Client: Which surface of the target does this nanobody cover?

Consultant: It lies across several strands and the neighbouring helices of a ferrous iron transporter FeoA-like domain-containing protein from Eubacteriales. Every structure, gain, loss and unchanged result here is computed, not measured.

Client: The target sequence is: MYSLVDASLNTLHTIKWNICSDEKMSLLEKLGLVQGAKVSVIASYFGNVIVSVNGKRIAIEKDTAERVKV

The starting nanobody, numbered sequentially rather than by an antibody scheme, is: EVQLVESGGGVVQPGGSLRLSCAASGFTISLSTMYWYRQAAGIERELIASISSSGSTDYVDSVKGRFTISRDNSENTMYLQMNSLRAEDTGLYYCAKFPTTGGIYVLDSGRYIYWGQGTLVTVSS

Computed backbone of the complex, before any changes:
């Protein structure tokens, strides 16, 4: 188990957990980043990631991405 | 509208120092992850340094110990202090912004990074 920061690029990953604040957890859930969701990391810049999930591209800062486990 | 304007480039001898500035408008720099990139002639832009909203910094190995990224939140400006400059540091230096403000952002187009216009650094004797 590792975070989105360490996830291989352009490979499909399944979200196991996210350990974010209540505010950020609610936003992630609205965007579809929930347990069991499929996500792909399409770019990384010192651990700040752009991911693809549910047909959307989402930019996630490193501090938040570290808390999303796959 | 996000705008980034770099300044402070110039000609310097090997071993010299320069301080680059990145004036930001259209967003609050302290809420954003910011980057410095450089581009030598004939080469793709290279990510060299970052500063997070929390103030954490990262650098590529080729500049560690010589370059320091910082910011002044009251002036909405980021800096790159470049010391011990070498000929291979010659290039066009860009500041850049990760598209988020406040952690998470849904991209509505193909723009992943916001760019400035660049400032030229020439290291030559």
């Amino acid at each position: 188990m590792y975070s989105l920061v360490d996830a291989s690029l352009n490979t499909l990953h399944t979200i196991k957990w996210n350990i974010c604040s209540d505010e950020k957890m609610s936003l992630l859930e609205k965007l579809g980043l929930v347990q069991g969701a499929k996500v792909s990391v399409i770019a990384s810049y010192f651990g700040n990631v752009i991911v693809s999930v549910n047909g959307k591209r989402i930019a996630i800062e490193k501090d938040t991405a570290e808390r999303v486990k796959v | 509208e996000v705008q980034l304007v770099e300044s402070g480039g110039g000609v310097v001898q090997p071993g010299g120092s320069l301080r680059l500035s990145c004036a930001a408008s259209g967003f609050t720099i302290s809420l954003s992850t910011m980057y410095w990139y450089r581009q030598a002639a004939g080469i793709e832009r290279e990510l060299i340094a970052s500063i997070s909203s929390s103030g954490s910094t990262d650098y590529v190995d080729s500049v560690k110990g010589r370059f320091t990224i910082s910011r002044d939140n009251s002036e909405n400006t980021m800096y790159l202090q470049m010391n011990s400059l070498r000929a291979e540091d010659t290039g066009l230096y860009y500041c850049a912004k990760f598209p988020t403000t406040g952690g998470i952002y849904v991209l509505d187009s193909g723009r992943y990074i916001y760019w400035g216009q660049g400032t030229l650094v020439t290291v030559s004797s």

What about changing binder Gly102 to Leu and Ile113 to Tyr, both in CDR3?

Consultant: Gly102 grazes target Lys24, and Ile113 rests on target Tyr45. The pair is a large predicted gain and becomes the parent, the design that variants are built on and compared with. Leu102 meets target Glu23, Tyr113 hydrogen-bonds to Tyr45, and binder serines 52 to 54 gain bonds to target Asp63. Either change could be responsible.

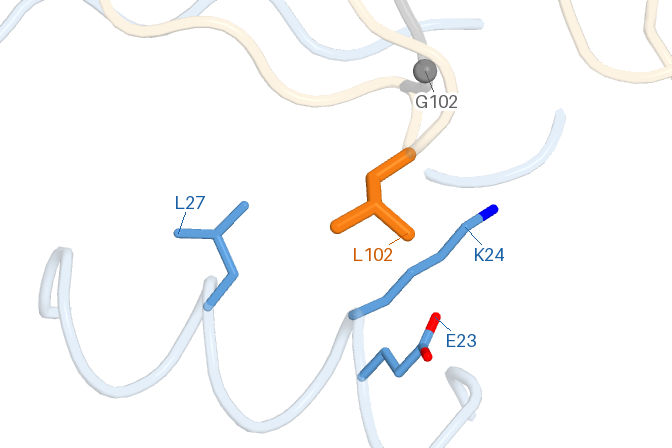
Gly102 to Leu, with the old residue gray, the new one orange, and target Glu23, Lys24 and Leu27 blue. Here and below, any dashes link polar atoms that lie close in one sampled model; only those that persist from model to model count as bonds in the text.

Client: And Ser50 to Ala with Leu107 to Glu?

Consultant: Ser50 in CDR2 touches target Phe46; Leu107 in CDR3 lies against target Ile50 and Arg57. This variant is expected to hurt badly. Those contacts persist, and Glu107 adds a salt bridge to Arg57, which may not repay placing a charge against hydrophobic Ile50.

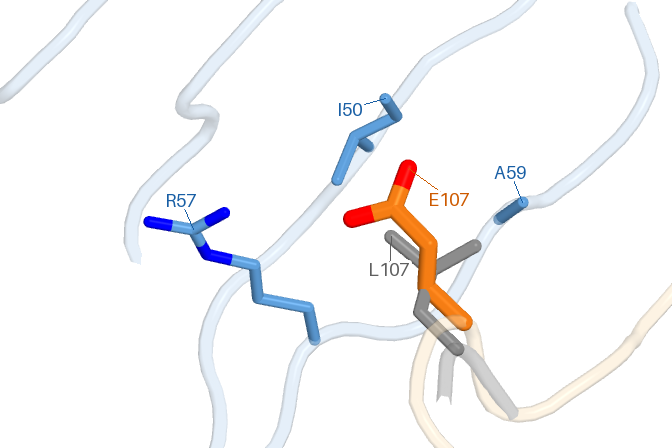
Leu107 to Glu, with target Ile50, Arg57 and Ala59.

Client: Ser52 to Ala with Leu102 to Pro?

Consultant: Ser52 in CDR2 hydrogen-bonds to target Asp63, and Leu102 contacts target Glu23. The predicted loss is large, with no reliable placement of the nanobody. The missing hydroxyl or proline's constrained backbone could be the cause.

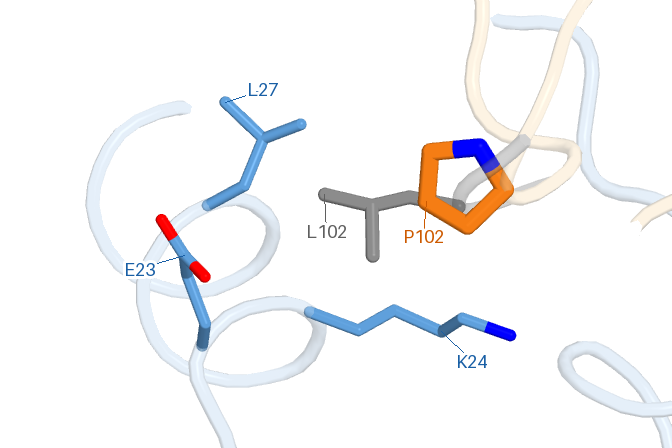
Leu102 to Pro, beside target Glu23, Lys24 and Leu27.

Client: What of Tyr105 to Arg and Tyr112 to Trp, in CDR3?

Consultant: Tyr105 pairs backbones with target Ala59; Tyr112 touches Ala59 and bonds to target Tyr45. Together they bring a large predicted loss. The backbone pairing survives, but Trp112 sits on target Ile50 and Arg57, and the serine bonds to target Asp63 vanish, suggesting that the binder shifts.

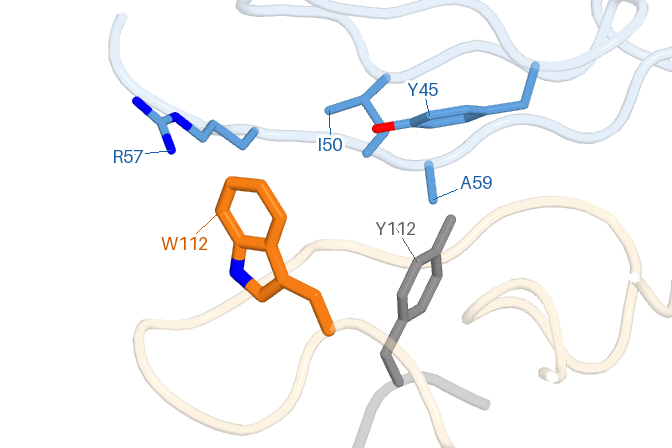
Tyr112 to Trp, with target Tyr45, Ile50, Arg57 and Ala59.

Client: Gly103 to Asp alone?

Consultant: This CDR3 glycine bonds backbone to backbone with target Glu61. Replacing it is expected to hurt greatly, and no convincing complex emerges. There may be little room for a side chain, particularly an acid near Glu61.

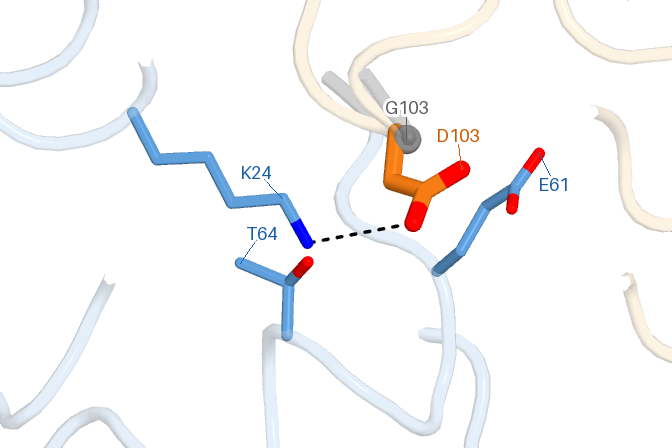
Gly103 to Asp, near target Lys24, Glu61 and Thr64.

Client: How about Ile104 to Trp with Tyr105 to Ile?

Consultant: Ile104 in CDR3 nestles among target Lys24, Leu27, Leu28 and Thr64, while Tyr105 holds target Ala59 by its backbone. A loss is predicted. Trp104 reaches further, to target Leu31, Ile58 and Ile60, but binder Tyr112 and Tyr113 release target Tyr45. Extra bulk may displace the rest of the loop.

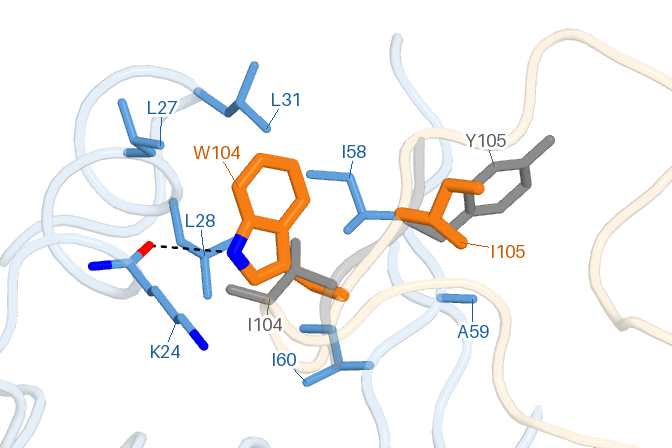
Ile104 to Trp and Tyr105 to Ile, with target residues including Leu27, Leu28, Leu31 and Ala59.

Client: Leu107 to Gly?

Consultant: The leucine covers target Ile50 and Arg57 and pairs with Arg57's backbone. Removing its side chain is a large predicted loss. Only the backbone bond remains there. Like the glutamate variant, this suggests a need for nonpolar bulk.

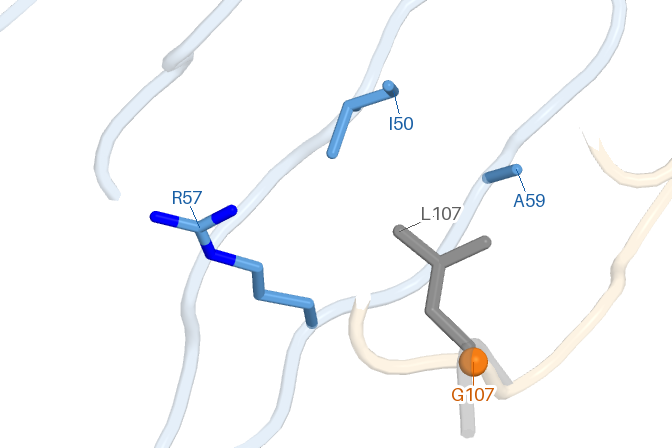
Leu107 to Gly, beside target Ile50, Arg57 and Ala59.

Client: Tyr35 to His together with Tyr59 to Ala?

Consultant: Tyr35 in CDR1 leans on target Tyr45 and bonds to target Asn48; Tyr59 in CDR2 only brushes target Phe46. The pair is expected to hurt severely. His35 hardly reaches either partner, while Ala59 stays peripheral. The shorter ring may be responsible, though Tyr59 could support the nanobody's own fold.

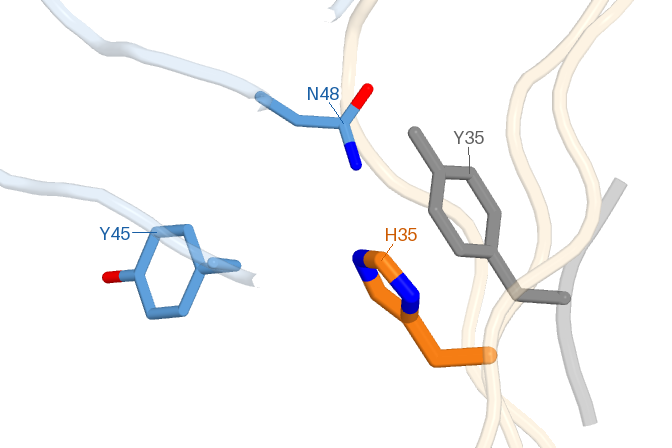
Tyr35 to His, with target Tyr45 and Asn48.

Client: What does Asp58 to Asn do?

Consultant: Asp58 in CDR2 touches target Phe46 and forms a salt bridge with target Lys62. The predicted loss is large, and the binding position becomes uncertain. Asparagine is similar in size but neutral, so the charge probably matters.

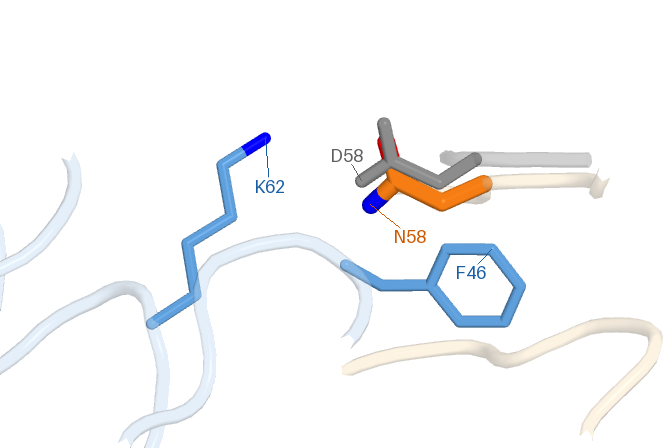
Asp58 to Asn, near target Phe46 and Lys62.

Client: Phe98 to Gly?

Consultant: This CDR3 ring lies over target Ala59, Ile60 and Glu61. Losing it is expected to hurt greatly, leaving no dependable model of the complex. Glycine probably opens a cavity and loosens the loop.

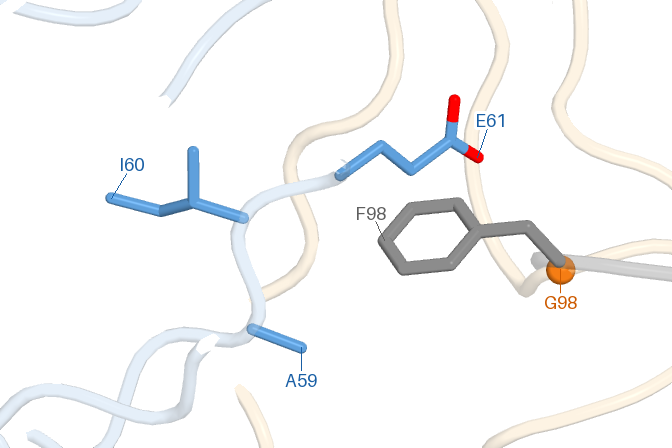
Phe98 to Gly, with target Ala59, Ile60 and Glu61.

Client: And Gly103 to Val?

Consultant: The glycine makes that backbone bond with target Glu61. Valine gives a large predicted loss and no trustworthy placement. Since acidic and nonpolar replacements both fare poorly, limited space or backbone geometry is a likelier reason than charge.

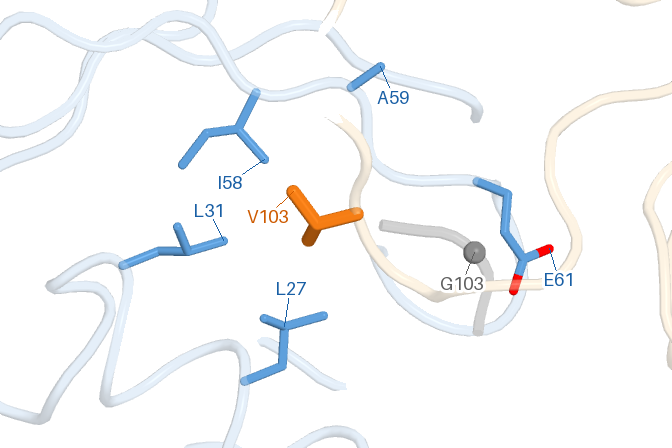
Gly103 to Val, laid onto the parent's pose, with target Leu27, Leu31, Ile58, Ala59 and Glu61.

Client: Val106 to Ile?

Consultant: Val106 in CDR3 contacts Leu31 on a target helix. The change is expected to hurt. Isoleucine touches the same residue, so the contacts do not explain why.

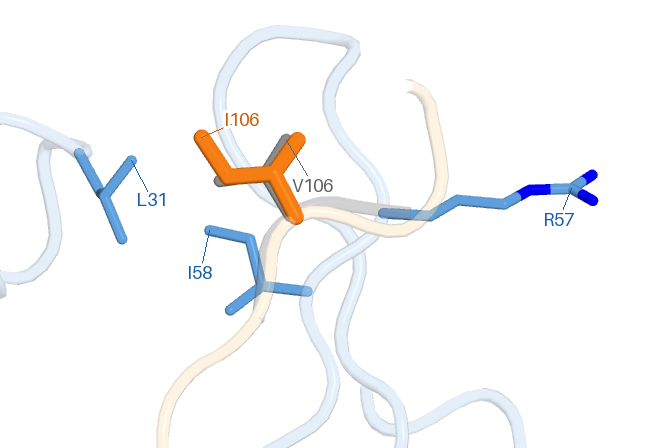
Val106 to Ile, beside target Leu31, Arg57 and Ile58.

Client: What about Tyr113 to Asn?

Consultant: Tyr113 hydrogen-bonds to target Tyr45. The prediction is essentially unchanged, and the parent keeps tyrosine. Asn113 finds no lasting partner, so that bond seems dispensable, pointing to Leu102 as the source of the earlier gain.

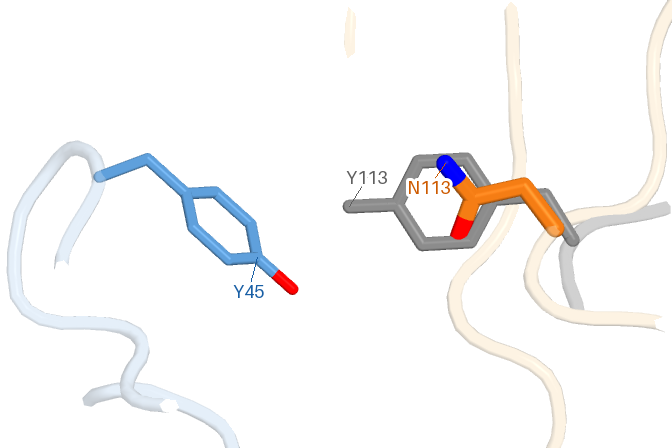
Tyr113 to Asn, with target Tyr45.

Client: Leu102 to Tyr with Tyr105 to Asp?

Consultant: Leu102 rests on target Glu23, and Tyr105 pairs with target Ala59. A large loss is predicted. Asp105 keeps the backbone bond, but Tyr102 merely skims target Lys24, and the serine bonds to target Asp63 disappear. The ring may fit poorly, although the new charge could contribute.

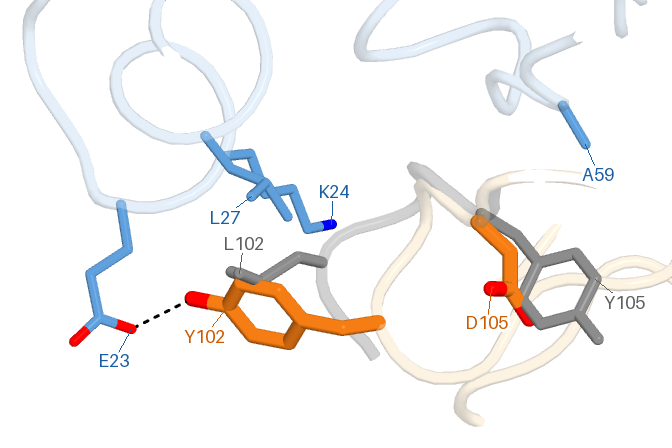
Leu102 to Tyr and Tyr105 to Asp, with target Glu23, Lys24, Leu27 and Ala59.

Client: Phe98 to Tyr with Gly103 to Arg?

Consultant: Phe98 covers target Ala59 through Glu61, and Gly103 bonds to Glu61. This is expected to hurt badly, and the complex cannot be placed with confidence. Losing the glycine could suffice, so tyrosine's own effect is unknown.

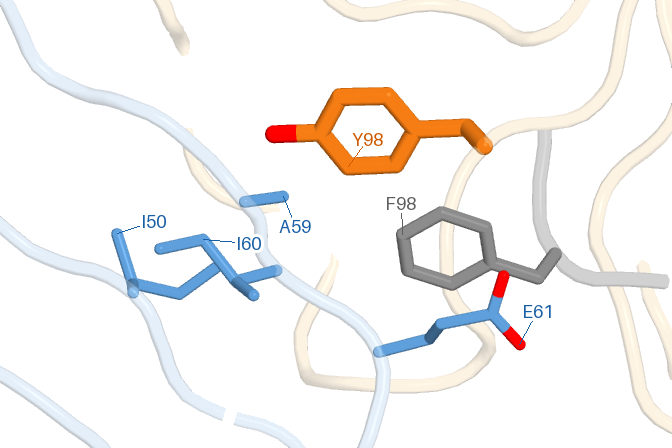
Phe98 to Tyr, near target Ile50, Ala59, Ile60 and Glu61.

Client: And Phe98 to Leu?

Consultant: The ring again starts on target Ala59, Ile60 and Glu61. Leucine is expected to help, and this variant becomes the parent. Leu98 touches only Glu61, but binder Thr33 now rests against that glutamate, and binder Tyr35 bonds to it instead of target Asn48. A smaller hydrophobic residue may let CDR1 settle without the gap glycine would leave.

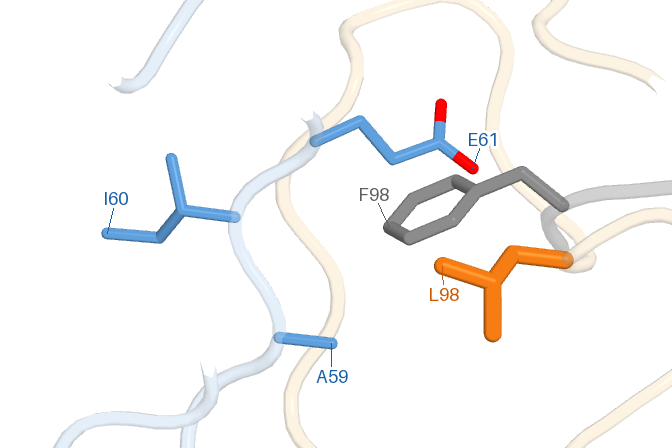
Phe98 to Leu, with target Ala59, Ile60 and Glu61.

Client: What about Leu102 to Gly?

Consultant: In this parent, Leu102 lies against target Glu23, Lys24 and Leu27, and its backbone bonds to target Thr64. Reverting it is a large predicted loss, with no reliable binding position. This isolates the leucine's value, probably as an anchor on the helix.

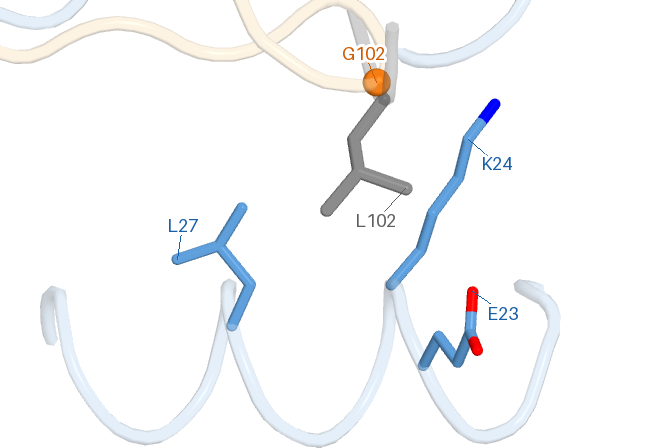
Leu102 to Gly, beside target Glu23, Lys24 and Leu27.

Client: Which design comes out best?

Consultant: The one carrying Phe98 to Leu, Gly102 to Leu and Ile113 to Tyr. It is a large predicted gain over the start, with moderate confidence in the modelled interface. Its sequence is: EVQLVESGGGVVQPGGSLRLSCAASGFTISLSTMYWYRQAAGIERELIASISSSGSTDYVDSVKGRFTISRDNSENTMYLQMNSLRAEDTGLYYCAKLPTTLGIYVLDSGRYYYWGQGTLVTVSS

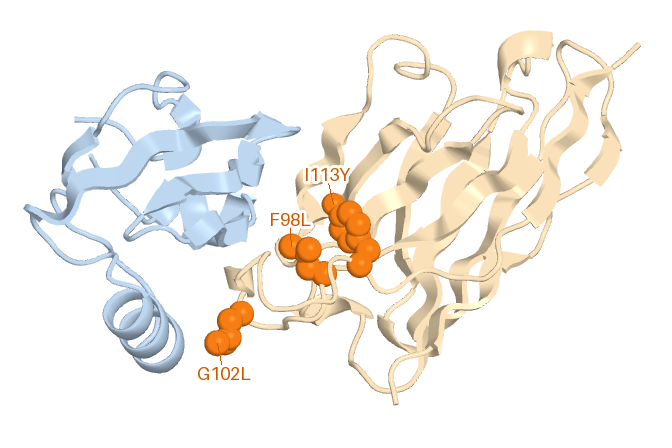
The final complex, with the target pale blue, the binder pale orange and the changed side chains as orange spheres.

Client: So what does this target want from a binder?

Consultant: The predictions favor a CDR3 whose backbone at 103, 105 and 107 pairs with target Glu61, Ala59 and Arg57, with glycine kept at 103. Around it they favor moderately sized aliphatic side chains: Leu102, Ile104 and Val106 against the target's helical surface, Leu107 over target Ile50, and Leu98 beside target Glu61.

They also favor polar partners nearby: binder Asp58 for target Lys62, CDR2 serines for target Asp63, and binder Thr33 and Tyr35 for target Glu61. Binder position 113 appears tolerant. They disfavor stripping the side chains from 98, 102 or 107, neutralizing 58, and enlarging 106. Variants with bulkier rings or new charges in CDR3 also fare worse, though most of those changes come in pairs.